Engineer: The target is ribosomal protein L30E from Oscillospiraceae: MSVSKEKLFGLLTICRKAGRMTMGFDSVKESILTDKAKAVFLASDISAKTEKEVRFFADQKAVPVHCIDATIAEIEFSVGRKAGVIGICDEGFAKKLTELIG

The starting nanobody, numbered sequentially rather than by an antibody scheme, is: QVQLQESGGGLVQAGGSLRLSCAASGRDISDISMGWYRQAPGKERELVATITSFGGTYYADSVRGRFTIARDNAKNTVYLQMNSLNPEDTAVYYCNALEVSLEDYDIYEYWGQGTQVTVSS

This is the structural model for those sequences.
Amino acid sequence: MSVSKEKLFGLLTICRKAGRMTMGFDSVKESILTDKAKAVFLASDISAKTEKEVRFFADQKAVPVHCIDATIAEIEFSVGRKAGVIGICDEGFAKKLTELIG
Amino acid sequence: QVQLQESGGGLVQAGGSLRLSCAASGRDISDISMGWYRQAPGKERELVATITSFGGTYYADSVRGRFTIARDNAKNTVYLQMNSLNPEDTAVYYCNALEVSLEDYDIYEYWGQGTQVTVSS
């Protein structure tokens, strides 16, 4: 596990612990449509169909969507449950996560 | 800020066991990801095990099945139980913490001073 990947998971863990993360397609879609999501992050092994649907809703609300170098299983290690789609409902966390993957 | 102090290292015969402790002070570790690294003479420091605040664990392939990382939040301490030790496990073992500040969203790394583990054949 690389140092930057460890930092990515550390940030995801704290974001969830702070209650500023939504997980799963339905919850993330709702957070986009209600203007709560500031960015969306996709697992590396998410289906093309799900990615297309997420991008459709996110684009309508100008919410950025990023792919991360982590599988659904690796995300479960970090945040305690399986998630292929993650919504970040805090601008500070969204900015730092985006910087880590860029 | 987090201060880390390792203990429990020493000399042990091959096949034996040791339990390392990492006592944290200055901050409650219940929300902090913790880990163990090791460095043998002339080698780079390598990850041994990590544990998240949600209880997720990760182990290097070389120690999987033999080592167990655990946290005791009441004692503000992280442990590394090392079983079936062999001479290749000889190294200085370092405790590590990753803290994310909710004020600036920066990631801070903290390291202990290390504890020596020596496995004799």

What is the site like?

Analyst: It is mostly helical, covering target residues from M1 to R20, F77 to V79, and D90 to K96. It mixes hydrophobic side chains with charged ones, chiefly basic. All structures here are predicted, and the binding outcomes are computed from them rather than measured.

Engineer: Should D104E, in the binder's CDR3, go into affinity maturation?

Analyst: The starting design has no reliable placement, so D104 has no identifiable partner. The substitution is optional; predicted binding seems unaffected. The longer acid leaves the placement unresolved, and the parent sequence stays.

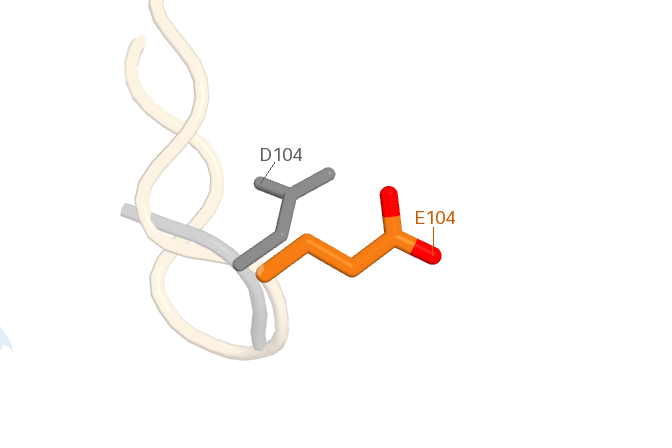
D104E, with no target residue near enough to draw; close-ups show old side chains gray, new ones orange and target residues blue. Only one of the repeated predictions is pictured each time, with dashes for its possible hydrogen bonds; the text follows the consensus of the predictions, so the two can differ.

Engineer: Tell me whether S53A/E109I, in CDR2 and CDR3, leaves binding better or worse. Neither old residue has a dependable contact.

Analyst: Better, by prediction, and this becomes the parent sequence. The complex now settles, with A53 against target K17 and I109 grazing target K7. Nonpolar groups may suit those lysines' hydrocarbon stems, but the credit belongs to the pair.

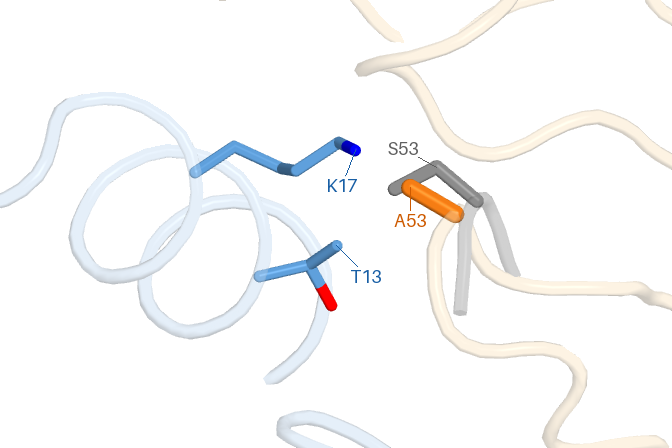
S53A, with target T13 and K17.

Engineer: Does A53V/L98K make the binder stick better? A53 rests on target K17, and L98 in CDR3 on target E6.

Analyst: No, modelled binding worsens. V53 meets target T13 and K98 forms a salt bridge with E6, but binder Y37 and T52 lose hydrogen bonds to E6 and the target F77 backbone, and binder Y58 leaves target M1. The new charge pair may not repay that disruption, though either substitution could be responsible.

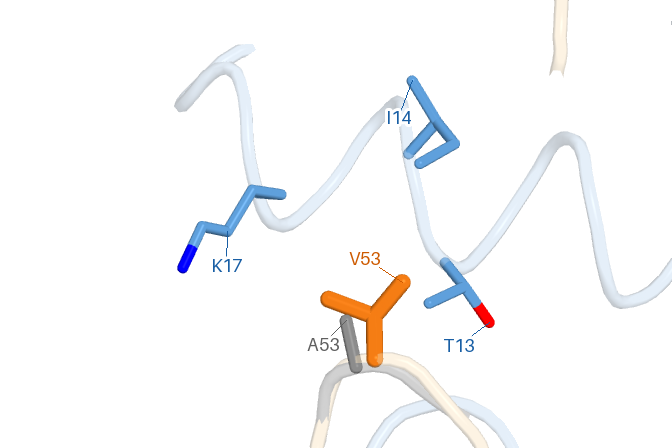
A53V, with target T13, I14 and K17.

Engineer: Would I regret ordering F54L? That CDR2 ring covers target T13, R16, K17, V79 and G80.

Analyst: No, it improves predicted binding and is carried forward. Leucine keeps all those partners except G80. Binder S30 gains a backbone hydrogen bond to K17 and binder T50 reaches target F77, while T52 loses its bond to F77 and A53 eases off K17. The smaller side chain probably lets the loops reseat.

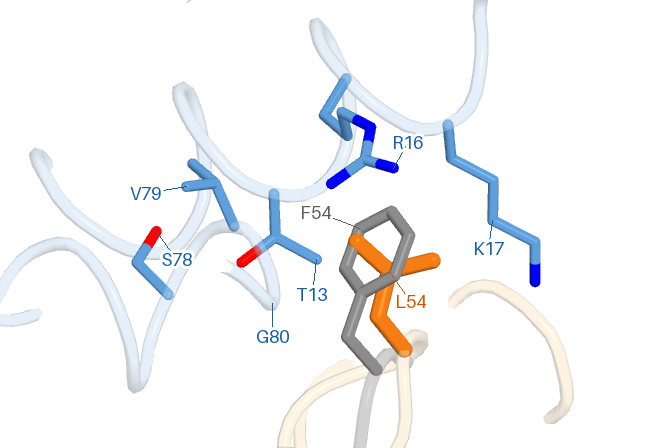
F54L, with target T13, R16, K17, S78, V79 and G80.

Engineer: Would L54M, in that same patch, tighten or loosen the grip?

Analyst: Loosen it, in the prediction. Methionine touches the same target residues, so the contacts don't explain the drop. Its greater flexibility may cost more to fix in place.

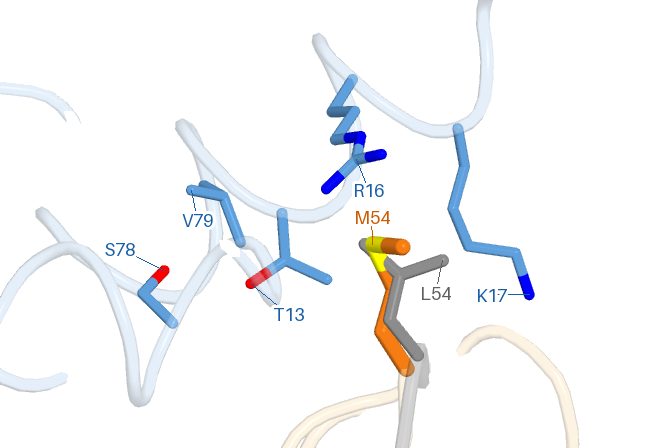
L54M, with target T13, R16, K17, S78 and V79.

Engineer: Should I32S/T52N go into maturation? I32 in CDR1 has no consistent target partner, and T52 in CDR2 lies against target T13 and F77.

Analyst: No, it seems to undermine predicted binding severely. N52 keeps T13 and hydrogen-bonds to the F77 backbone, while binder T50 loses F77. S32 also lacks a consistent partner. Isoleucine might support the loop from within, but this variant cannot separate the two effects.

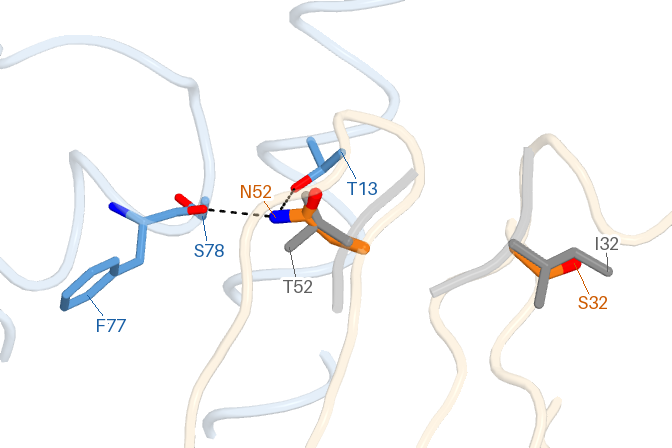
I32S/T52N, with target T13, F77 and S78.

Engineer: Does T52V leave binding better or worse than threonine does against target T13 and F77?

Analyst: Worse, as modelled. Valine keeps both contacts, but binder S30 loses its backbone bond to target K17. Since the shapes are so similar, threonine's polar group may help position the loops.

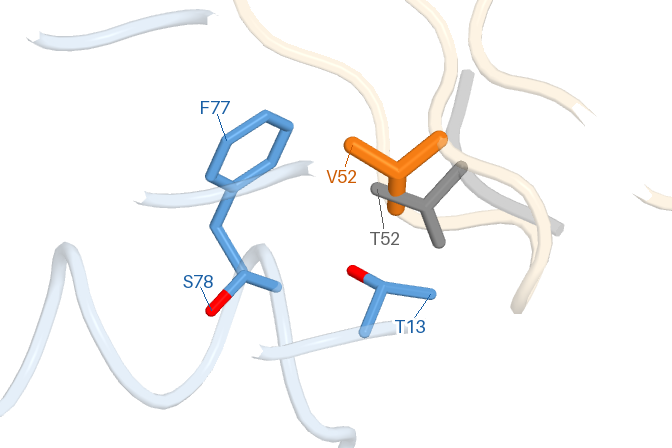
T52V, with target T13, F77 and S78.

Engineer: Does D31A/T52K help it stick? D31 in CDR1 forms a salt bridge with target K17, and T52 touches target T13 and F77.

Analyst: No, predicted binding is far worse, and the binder has no trustworthy placement. Removing an acid and adding a long cation beside a basic surface could both hurt.

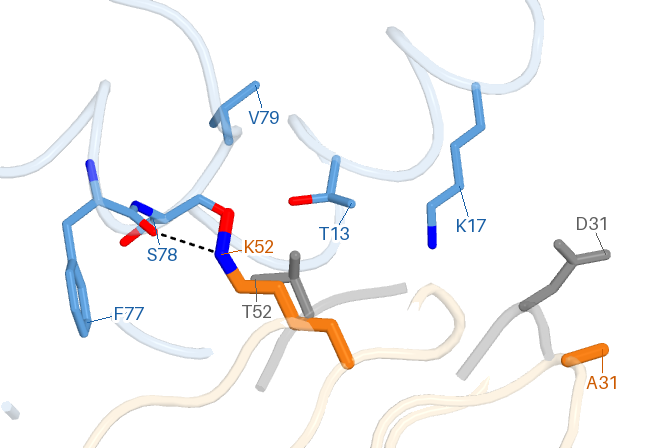
D31A/T52K, with target T13, K17, F77, S78 and V79.

Engineer: Is Y58L an order I'd regret? This CDR2 tyrosine touches target M1 and F77.

Analyst: No, computed binding improves, and it joins the parent sequence. L58 keeps F77 and lets go of M1, while binder L98 gains target G10. A compact hydrophobe may let the binder sit closer to that helix.

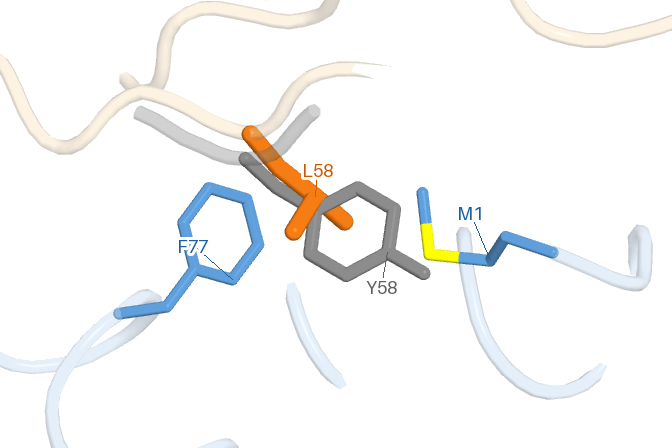
Y58L, with target M1 and F77.

Engineer: Would D31P tighten or loosen the grip? D31 both leans on target K17 and pairs with its charge.

Analyst: The prediction is a looser grip. Proline only brushes target I14 and K17, and binder S30 loses its backbone bond to K17, although L58 picks up target M1. Losing the salt bridge and constraining the backbone probably both contribute.

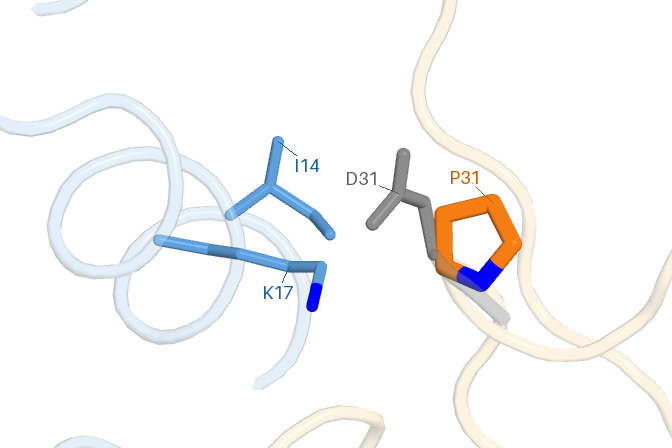
D31P, with target I14 and K17.

Engineer: Should T52N alone go into maturation? In this parent sequence, T52 rests on target F77.

Analyst: Optional; predicted binding looks unchanged, so threonine stays. Asparagine touches target T13 and hydrogen-bonds to the F77 backbone, perhaps offsetting binder L98's loss of target G10. That points toward I32S in the earlier pair, although the parent sequence differed then.

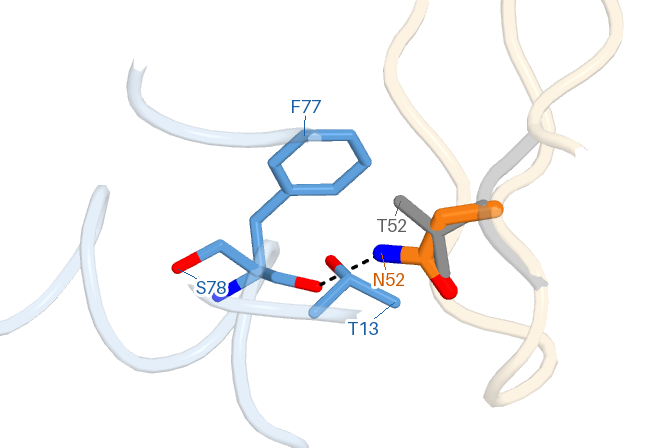
T52N, with target T13, F77 and S78.

Engineer: Is binding better or worse with S30D/A53L? The backbone of S30 in CDR1 bonds to target K17, and A53 only skims target T13, I14 and K17.

Analyst: Worse, by prediction. D30 keeps the backbone bond and L53 presses against all three residues, but binder L54 loses K17. The extra bulk may displace a useful neighbor, though the aspartate could also matter.

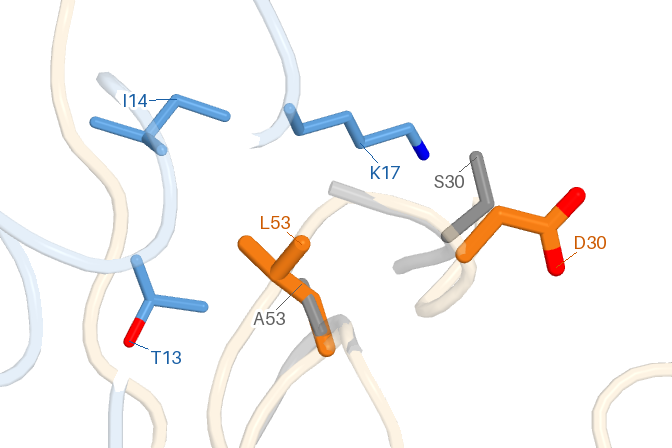
S30D/A53L, with target T13, I14 and K17.

Engineer: Does L98N make it stick better? L98 now lies across target E6, K7 and G10.

Analyst: No, expected binding falls. Asparagine merely grazes E6, and binder I107 loses target L100. Glycine leaves an open spot on the helix, which leucine probably covers better than a polar side chain does.

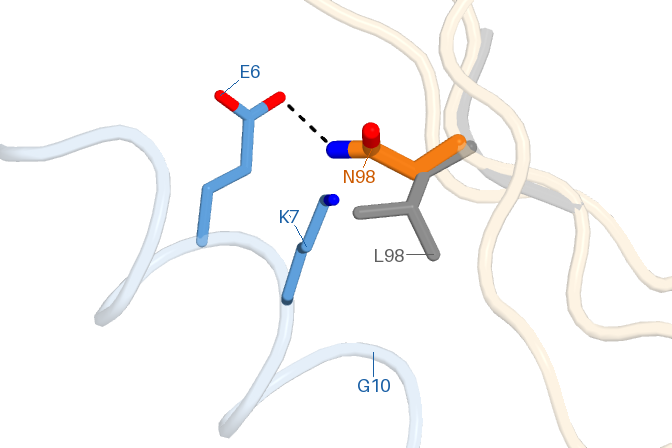
L98N, with target E6, K7 and G10.

Engineer: Would I regret L54S, replacing the leucine on target T13, R16, K17 and V79?

Analyst: Probably; predicted binding gets far worse, and no dependable binding arrangement remains. Serine is likely too small and polar to cover V79 and the stems of the basic residues.

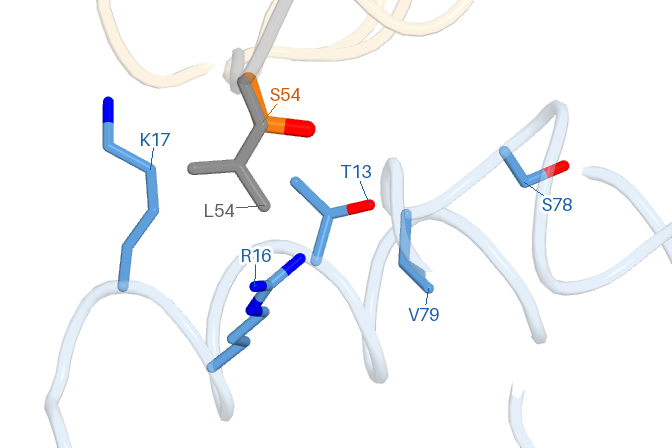
L54S, with target T13, R16, K17, S78 and V79.

Engineer: Would S33N tighten or loosen the grip? That CDR1 serine just reaches target G10.

Analyst: Tighten it, in the model, so it is carried forward. N33 sits against target T13, and binder Y105 gains a hydrogen bond to target R20, while I107 loses target L100. The longer side chain may fill a gap that serine leaves.

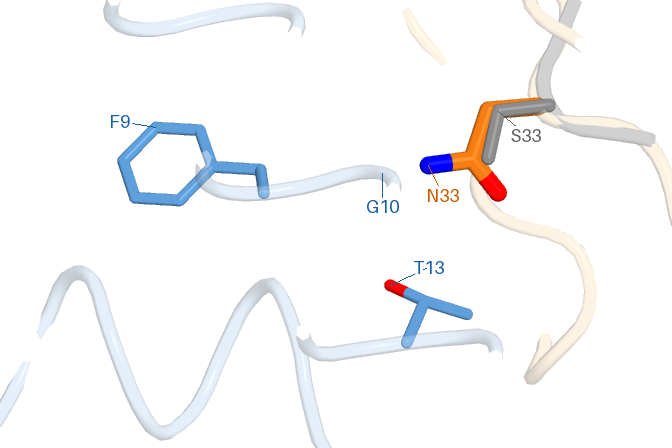
S33N, with target F9, G10 and T13.

Engineer: Should T57I/Y105H go into maturation? T57 in CDR2 skims target F77. Y105 in CDR3 hydrogen-bonds to target R20 and D90 and lies against D90, G92, F93 and K96.

Analyst: Optional; modelled binding is about equal, and the parent sequence stays. I57 still only skims F77. H105 loses R20 but keeps the D90 bond and touches G92, F93 and K96, so the R20 bond may be dispensable.

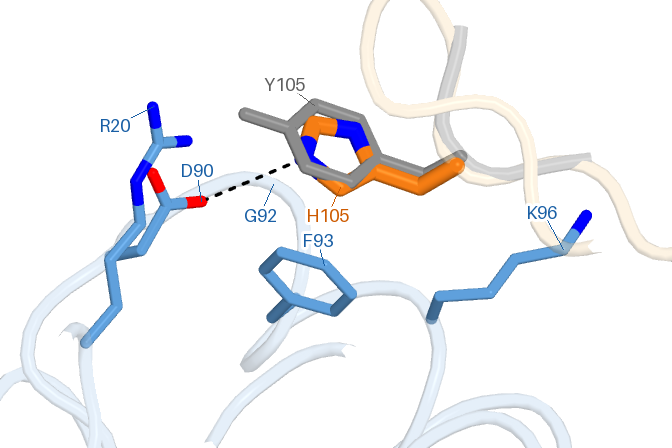
Y105H, with target R20, D90, G92, F93 and K96.

Engineer: Does S30G/Y105R leave binding better or worse? S30 has its backbone bond to target K17, and Y105 its bonds to target R20 and D90.

Analyst: Better, as predicted, making this the parent sequence. R105 forms a salt bridge with D90 and still lies along target G92, F93 and K96, though it approaches the like-charged R20. G30 only brushes K17, and binder D31 keeps its salt bridge there but loses the close packing. The D90 pairing may outweigh those costs, but glycine's share is unknown.

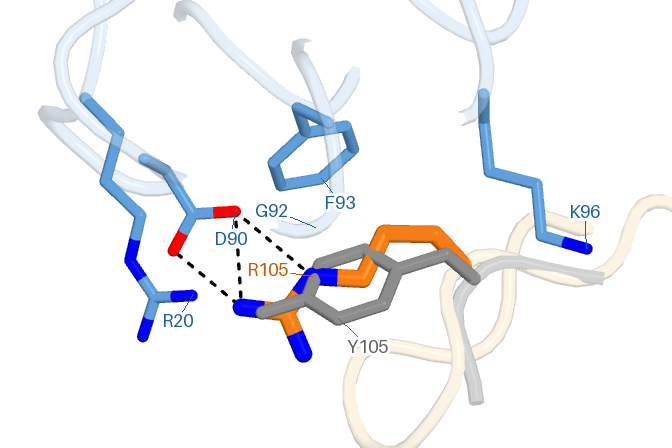
Y105R, with target R20, D90, G92, F93 and K96.

Engineer: Does the reversion N33S help it stick? N33 currently rests on target T13.

Analyst: No, predicted binding becomes far worse. Serine again scarcely reaches target G10, and new contacts from binder Y37 to target E6 and L58 to target M1 don't compensate. This supports the idea that asparagine fills useful space.

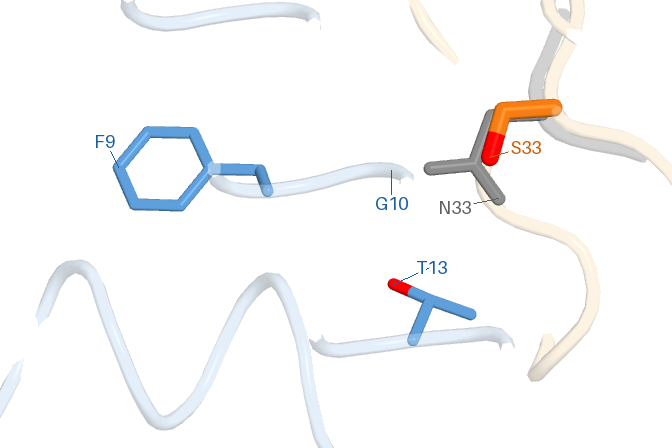
N33S, with target F9, G10 and T13.

Engineer: Which design comes out best overall?

Analyst: The one carrying S30G/S33N/A53 from S53A, plus F54L/Y58L/Y105R/E109I. It has a confidently modelled interface and far better predicted binding than the start: QVQLQESGGGLVQAGGSLRLSCAASGRDIGDINMGWYRQAPGKERELVATITALGGTLYADSVRGRFTIARDNAKNTVYLQMNSLNPEDTAVYYCNALEVSLEDRDIYIYWGQGTQVTVSS

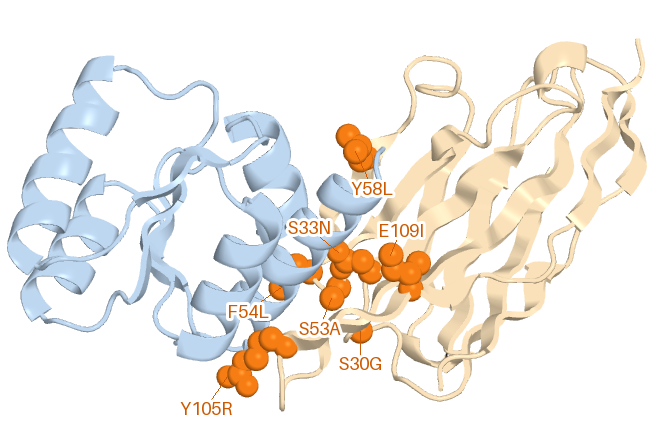
The final complex, with the target pale blue, the binder pale orange and side chains that differ from the start as orange spheres.

Engineer: What does this target want from a binder?

Analyst: The predictions favor compact hydrophobes: leucine at binder 54 over target T13, R16, K17 and V79, at 58 against target F77, and at 98 over target E6, K7 and G10. They favor asparagine at 33 against T13, and a small polar residue, threonine or asparagine, at 52 beside F77.

Around these, binder D31 pairs with target K17, and R105, introduced with G30, pairs with target D90. Some contacts go untested, including binder V100, L102 and I107 covering target L11, I14 and F93, binder D106 pairing with target K96, and binder N96 bonding to target E6.

The predictions argue against serine at 33 or 54, methionine at 54, valine at 52, proline at 31 and asparagine at 98. Larger residues at 53, lysine at 52 or 98, and the loss of I32 also look risky, though those appear only in paired substitutions.